# Mutational analysis of a minibinder against a putative Actinomycetes regulator

An arginine on a β-strand, lying near a tyrosine and a histidine, distinguished the binding site on this putative transcriptional regulator from Actinomycetes. A 69-residue minibinder was mutated against it, and each mutant was compared with the parent sequence, meaning the best design at that point. All structures were predicted, and the binding outcomes were computed from them rather than measured.

Target sequence: MRSRWRSTYSRYWVANSSTSRPSIGDRDAREADHLKIGVGDPVVRLRRLRSVDETPWLLVQTVLPAERFPTLSPTQLENASLYALLRRRFGVEPSGADRWISAVIPDRNDAELLELAPGKPVLAIESVAWDADGVPFELYHALHRSEESRFYVGIR

Starting binder: MEAELEFDDFTAVLKKEGKILYVYLYDKKGNLLASQVTRDPWDINIPPSPISNDDLDLLIAGATLFMKQ

In silico complex, binder last:
Amino acid sequence: MRSRWRSTYSRYWVANSSTSRPSIGDRDAREADHLKIGVGDPVVRLRRLRSVDETPWLLVQTVLPAERFPTLSPTQLENASLYALLRRRFGVEPSGADRWISAVIPDRNDAELLELAPGKPVLAIESVAWDADGVPFELYHALHRSEESRFYVGIR
Amino acid sequence: MEAELEFDDFTAVLKKEGKILYVYLYDKKGNLLASQVTRDPWDINIPPSPISNDDLDLLIAGATLFMKQ
């Protein structure tokens, strides 16, 4: 065994963990629809930069319904698995997710975090995960650094 | 050839033979949780227990790096 890589060198950046205010923007309505909550219901937002062997590959935003996850705070997630915390503390049993993948050119700040030249396209992944009862618990957004900007699908 | 990618809840061991990628997930106690054989990191989808969205995407990234070695 010659290579040993660490994925736990994520940088935690925490967005607002308090009540989201109602807004007229399509973004809040879209989040509410994906999570099956009311527009303006509070959410927890997490941003993380994930790396393989200190090279950043993944810029993640996770949105969770705050009323289902009271007391969830950023310090609990420093070098800790989100899903392990959700399972242990809140009884979440993840059962599946839908994903939408698109090509985007990241803005300047996101490109710098991912150590990309300006104008380089990446894959954007949006996902909604649900638990064993079919209830959505996570809206996930990621920018995935990909040197070839492609993904694979097998069709049978 | 082998590489080991460490996550908070599990360790992924990557092996390749030509263009074939072998993925093994072990819990921190060393129990095998899942395995998969594929030709492409983007085909990684390891039942029966889903890993988090961000761990899956980071595993895909690590496997992509590994397959280029």

The binder's first strand initially ran along target S3 and W5, and its loop residue W42 lay against target L123, I125, H144, F151 and Y152. From the binder's helix, N53, D54, D55 and D57 faced a polar surface containing target R48, R50, R99 and Y140. Mutations below always refer to the binder.

## Mutant 1

L5→N + D43→Q + S49→A + A61→Q was predicted to be highly deleterious. N5 added hydrogen bonds to target S7, and Q43 and Q61 kept their predecessors' partners. Binder W42, however, lost target L123 and I125, suggesting that the new polar contacts did not compensate for lost hydrophobic packing.

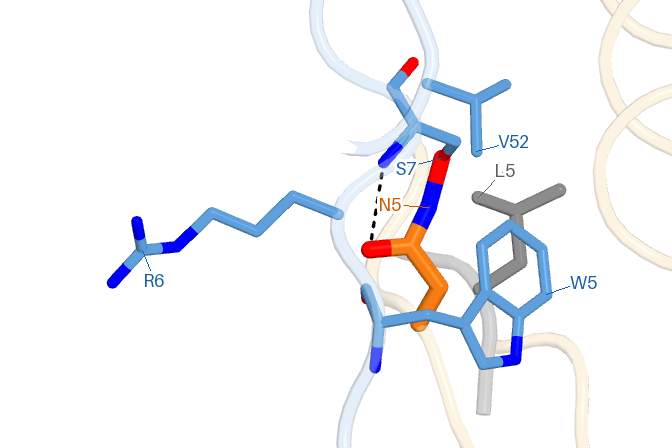
L5→N beside target W5, R6 and S7, with the old side chain gray, the new one orange and target residues blue. Dashes in these pictures mark polar contacts in a single prediction; the text follows the consensus of the predictions, so the two can differ.

## Mutant 2

With P50→S + L58→A, predicted binding was improved, and both mutations were carried forward. The alanine kept target R50 but gave up S51 and V52, while the serine, like the proline, only grazed target R87. Binder P48 newly packed against target S95 and A97, so the benefit may have come from a resettled loop.

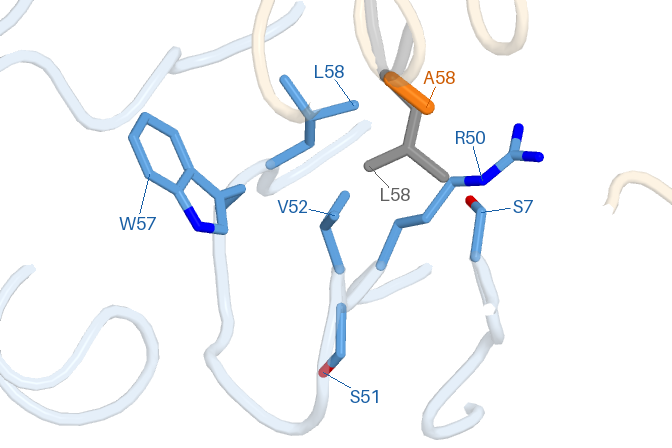
L58→A near target R50, S51 and V52.

## Mutant 3

T38→V + A58→L + I65's introduction (L65→I) gave a predicted gain and became the parent sequence. The restored leucine reached target S7, R50, S51, V52 and L58, and I65 exchanged target D53 for V52 and W57 while keeping W5. V38 made no stable contact. Fuller hydrophobic packing was the likely cause, implying that the previous mutant had advanced despite its alanine.

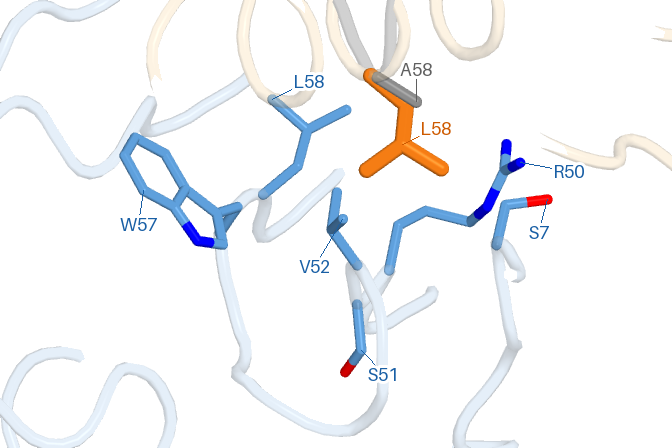
A58→L among target S7, R50, S51, V52 and L58.

## Mutant 4

Predicted binding was weaker for D8→N + N53→Q + I60→A. The longer Q53 kept hydrogen bonds to target R99 and S127 but lost the one to E138, perhaps fitting this polar pocket less well. N8 also lost a hydrogen bond to target Y9, and A60 gave up a marginal contact with target H144.

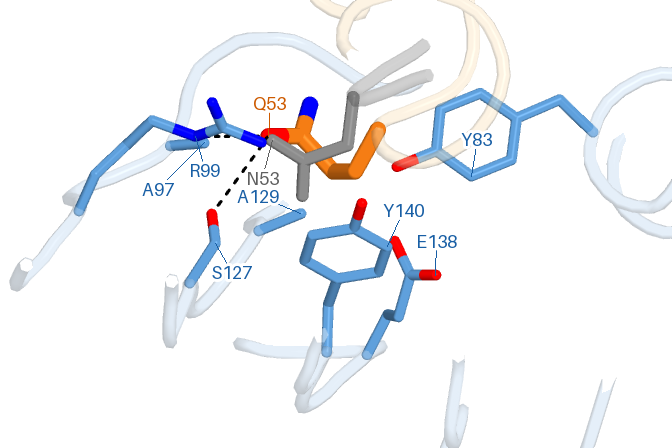
N53→Q among target R99, S127, E138 and Y140.

## Mutant 5

L5→F + D43→I + D55→R + F66→L produced a large predicted loss. The binder could not be placed reliably, so new contacts could not be assessed. D55 had formed a salt bridge with target R50, and repulsion between two arginines was one plausible contributor.

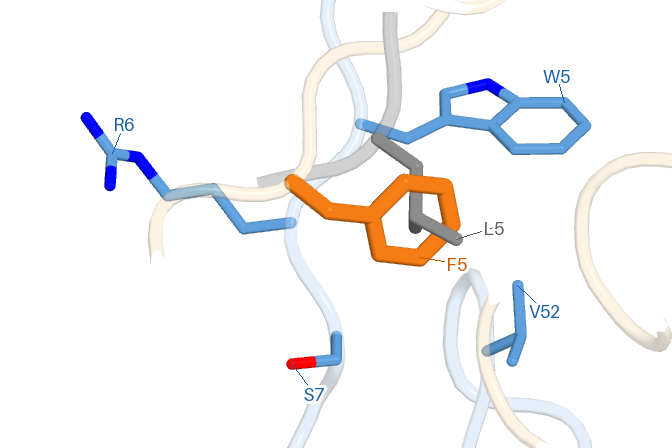
L5→F near target W5, R6 and S7.

## Mutant 6

E6→M + D40→W + W42→E + P48→S was predicted to be very harmful. Of the tryptophan's hydrophobic and aromatic partners, E42 retained only target Y152; a carboxylate is a poor match for such a surface. M6 lost the salt bridge to target R4, W40 left target Y152, and S48 traded packing on target S95, G96 and A97 for a hydrogen bond to the G96 backbone.

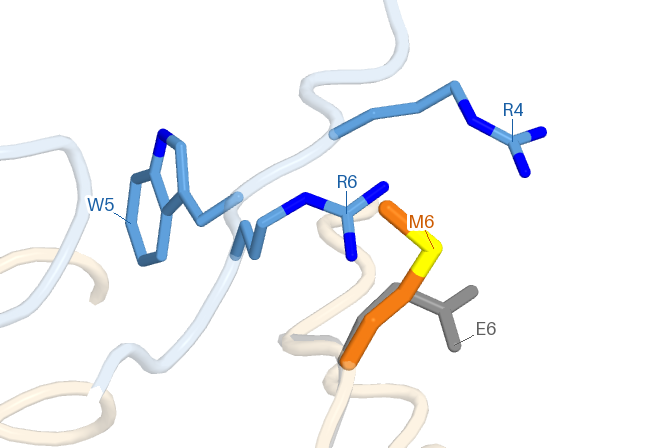
E6→M beside target R4, W5 and R6.

## Mutant 7

E2→Y + F7→H + D9→T + A61→F reduced predicted binding. F61 extended from target W57 to H144, R145 and S146, and H7 hydrogen-bonded to target S7 and R50. These additions may have been outweighed by losing binder E2's salt bridge to target R2 and binder D9's hydrogen bond to target S81.

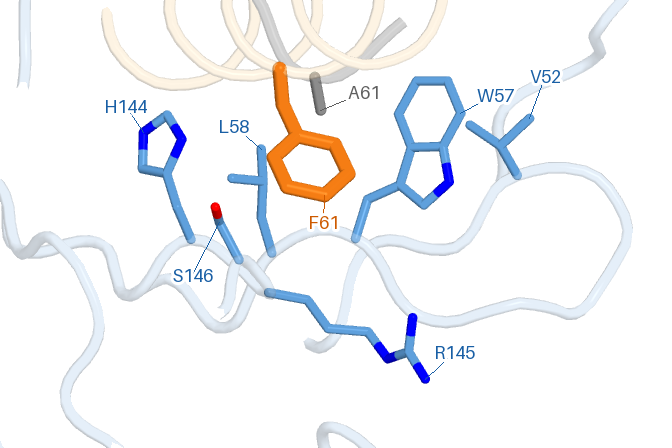
A61→F near target W57, H144, R145 and S146.

## Mutant 8

For P48→S + D57→I, predicted binding was much weaker, and no reliable complex emerged. D57 had paired with target R99 and hydrogen-bonded to target Y140, neither of which an isoleucine side chain can do. Removing the proline that packed on target S95, G96 and A97 may also have contributed.

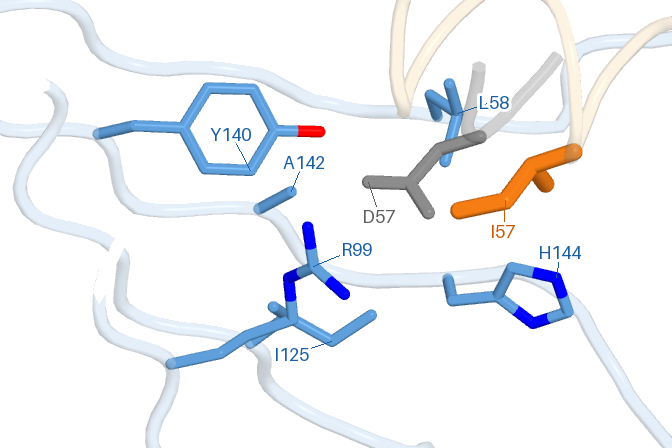
D57→I near target R99, Y140 and H144.

## Mutant 9

E4→R + P47→Y + L58→M was predicted to be deleterious. R4 lost the glutamate's salt bridges to target R2 and R4, along with its backbone pairing, as might be expected among like charges. M58 no longer reached target S7 or V52. Y47 gained a hydrogen bond to target Y83, apparently without offsetting these losses.

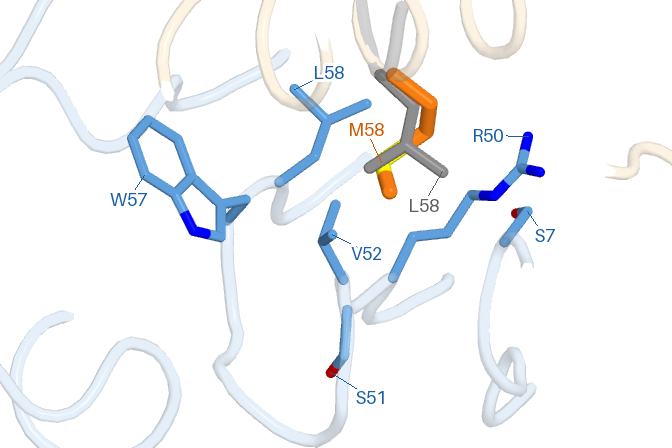
L58→M near target S7, R50 and V52.

## Mutant 10

A predicted loss followed F7→L + L58→F + A61→G + G62→S. F58 kept most of the leucine's partners and S62 packed on target W5, but L7 left target S7 and G61 left target W57. Glycine also tends to destabilize helices, which could have added to the cost.

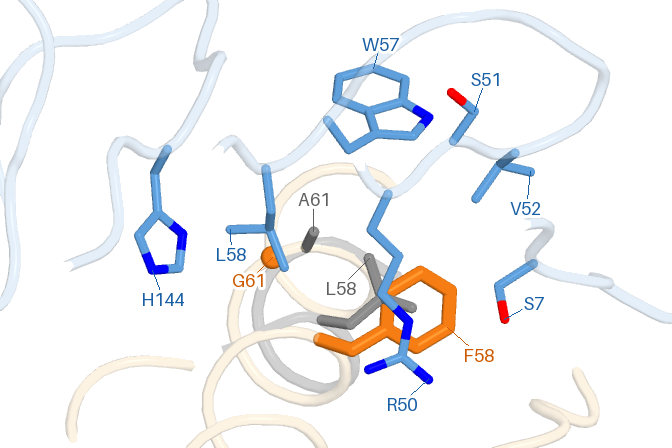
L58→F and A61→G near target R50, V52, W57 and H144.

## Mutant 11

F7→M + D54→L + A61→H greatly reduced predicted binding. L54 merely packed on target R50, whereas the aspartate had formed salt bridges with both target R48 and R50; binder D55 lost its bridge too. H61 gained a hydrogen bond to target H144, and M7 only brushed target S7. Disrupted charge pairing seemed the likeliest explanation.

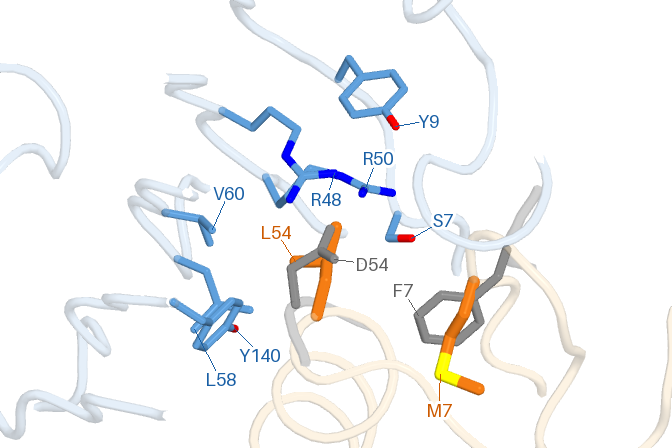
D54→L and F7→M with target S7, R48, R50 and Y140.

## Mutant 12

L5→K + D9→A + I60→N was predicted to be strongly harmful. K5 and N60 formed hydrogen bonds to target S7 and H144, respectively, while A9 lost the one to target S81. Binder A3 and E6 both lost contacts with target W5, suggesting that the first strand had loosened.

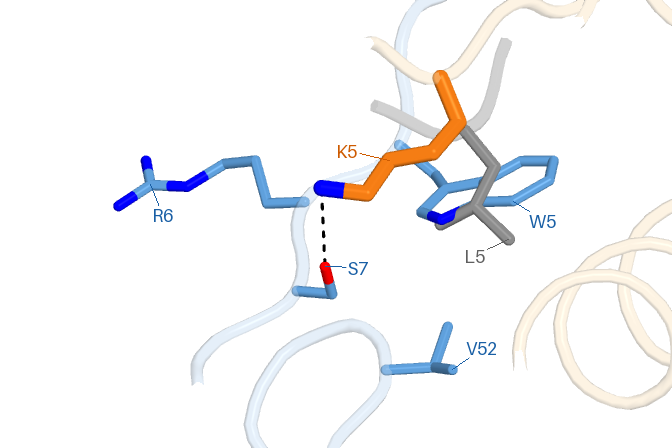
L5→K beside target W5, R6 and S7.

## Mutant 13

Predicted binding was stronger with M1→G + L14→F + S50→V + S52→D, which became the parent sequence. S52 had only packed on target Y83; D52 added hydrogen bonds to target S81 and the backbone of L82 and Y83. Aspartate suits the exposed amides at the start of a helix and probably contributed, although it was not tested alone. G1 and F14 made no stable contact, and V50 still only skimmed target R87.

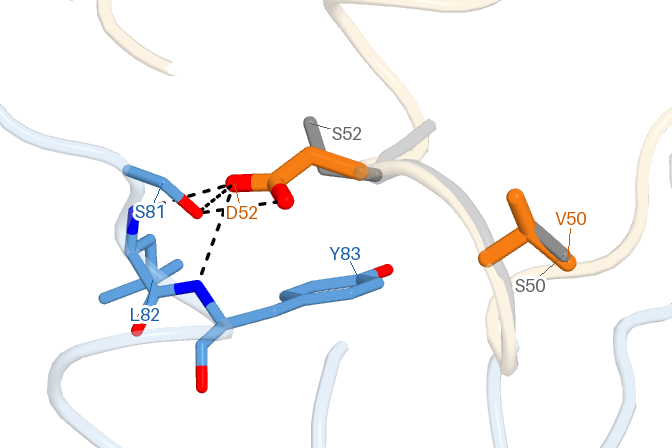
S52→D and S50→V, shown with target S81, L82 and Y83.

## Mutant 14

E2→D + D9→E + Q69→N was predicted to be neutral and was not retained. D2 gained contacts with target R2 and S3, E9 packed on target S81 and A84, and N69 brushed target W5. These peripheral additions seemed to matter little, or were offset by the lost backbone hydrogen bond between binder N53 and target Y83.

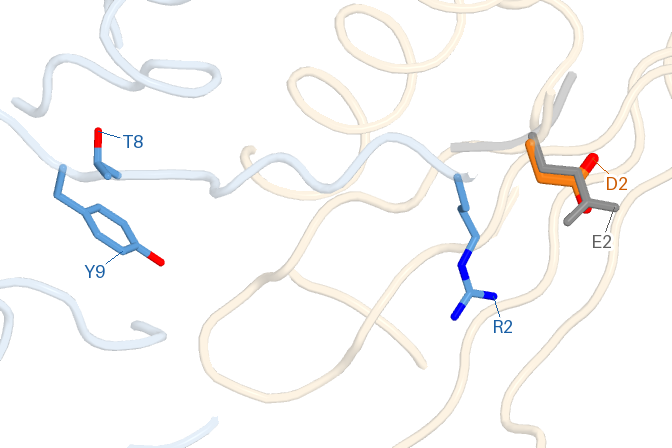
E2→D near target R2, T8 and Y9.

## Mutant 15

E6→L + D52→I + L58→D brought a large predicted loss. The binder shifted, and its W42 left target L123 and I125. I52 could not reproduce the aspartate's hydrogen bonds, while D58 paired with target R50 but abandoned target V52. L6 gained backbone pairing with target W5. Swapping polar and nonpolar character at positions 52 and 58 probably disfavored the original placement.

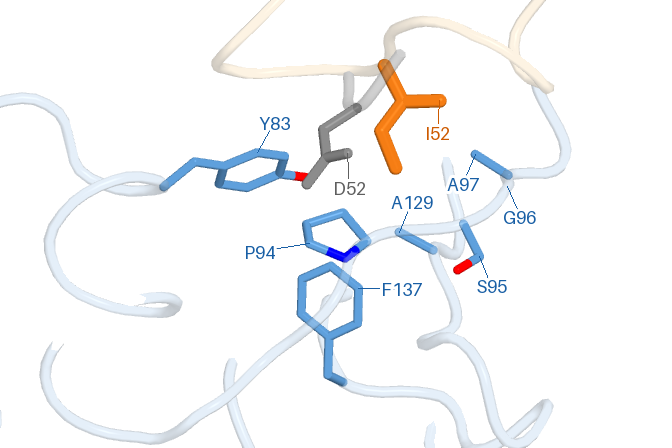
D52→I near target Y83, P94, G96 and A97, with the old binder laid onto the new pose.

## Mutant 16

With E4→A + D8→N + N53→S, predicted binding was essentially unchanged, and the parent sequence was kept. S53 lost hydrogen bonds to target R99 and S127 but preserved the one to E138, which glutamine had lost. A4 paired with the backbone of target R11 and W13, possibly compensating, while N8 loosened from target N79.

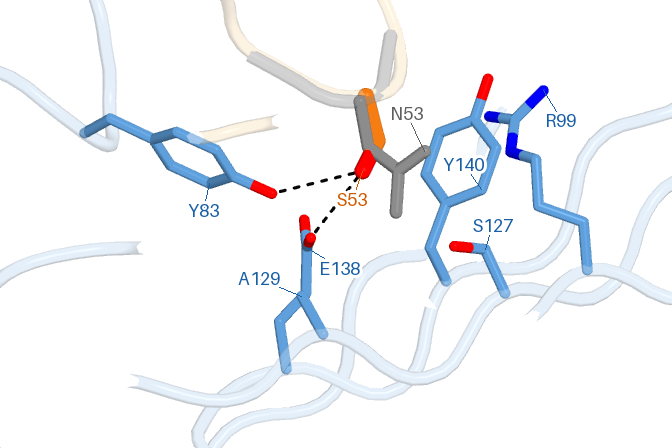
N53→S among target Y83, R99, E138 and Y140.

## Mutant 17

D9→V + I65→R + F66→R was predicted to be harmful. R65 kept target W57 and reached W5, but replaced packing on target V52 with a hydrogen bond to its backbone. V9 packed on target S81, and R66 hardly engaged the target. Placing charge on a hydrophobic patch may have been the cost.

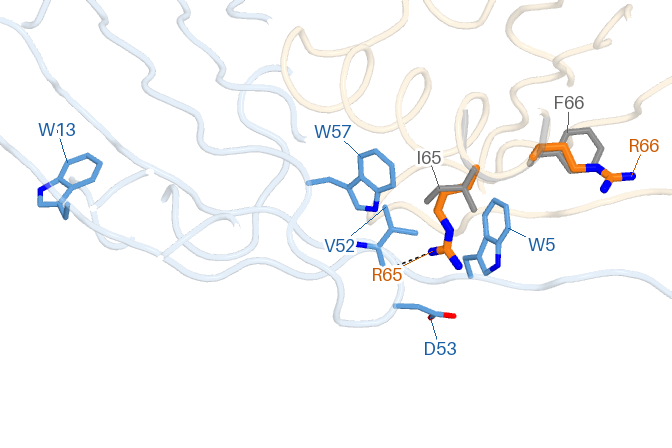
I65→R and F66→R near target W5, V52 and W57.

## Mutant 18

P47→Y + N53→W left predicted binding far weaker. W53 packed on target A97, R99, S127 and Y140 but made none of the asparagine's hydrogen bonds, and Y47 found no stable partner. Binder D57 also lost packing on target Y140 and H144, suggesting that the bulky indole disturbed its neighbors.

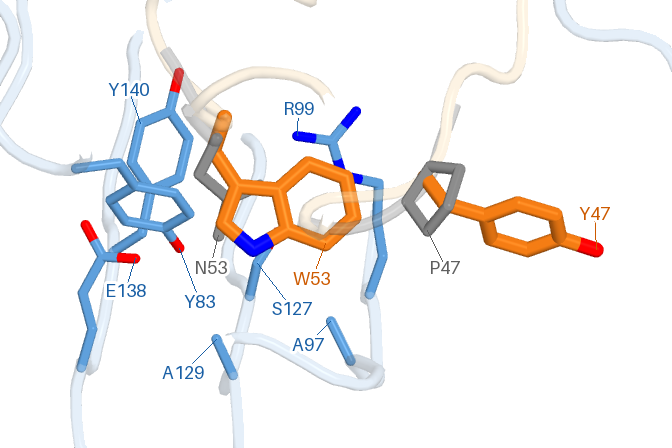
N53→W and P47→Y, shown with target R99, S127, E138 and Y140.

## The resulting design

Mutant 13 was the best overall, with a confidently modelled interface and much stronger predicted binding than the starting binder. It carried M1→G + L14→F + T38→V + P50→V + S52→D + L65→I.

Final binder: GEAELEFDDFTAVFKKEGKILYVYLYDKKGNLLASQVVRDPWDINIPPSVIDNDDLDLLIAGATIFMKQ

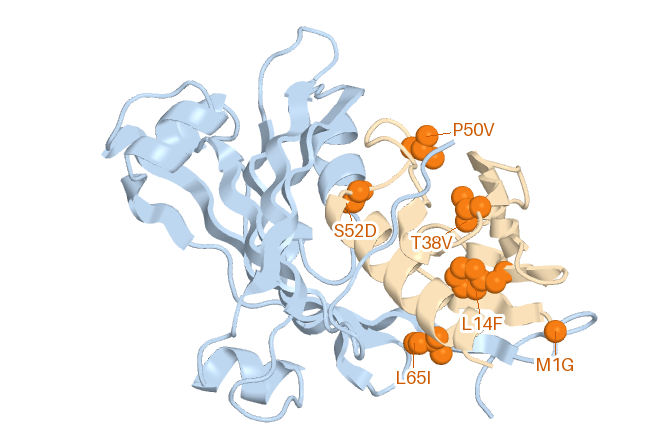
The final complex, with the target pale blue, the binder pale orange and side chains differing from the start as orange spheres.

## What the target asked of a binder

Because mutations were always combined, individual preferences remained inferences. The predictions favored an acidic, hydrogen-bonding core on the binder: D52 against target S81, L82 and Y83, D54 and D55 against the target's R48/R50 pair, and D57 against target R99 and Y140. Position 53 suited a small polar residue able to reach target E138, either asparagine or serine.

Around this core, the predictions favored nonpolar binder residues: W42 on the patch around target L123, I125 and F151, P48 on target S95 to A97, and L58, A61 and I65 across target V52 and W57. Every mutant replacing binder L5 or A61 fared worse. The predictions argued against hydrophobic or basic replacements for the core aspartates, bulk at position 53, and charge at positions 42, 58 or 65.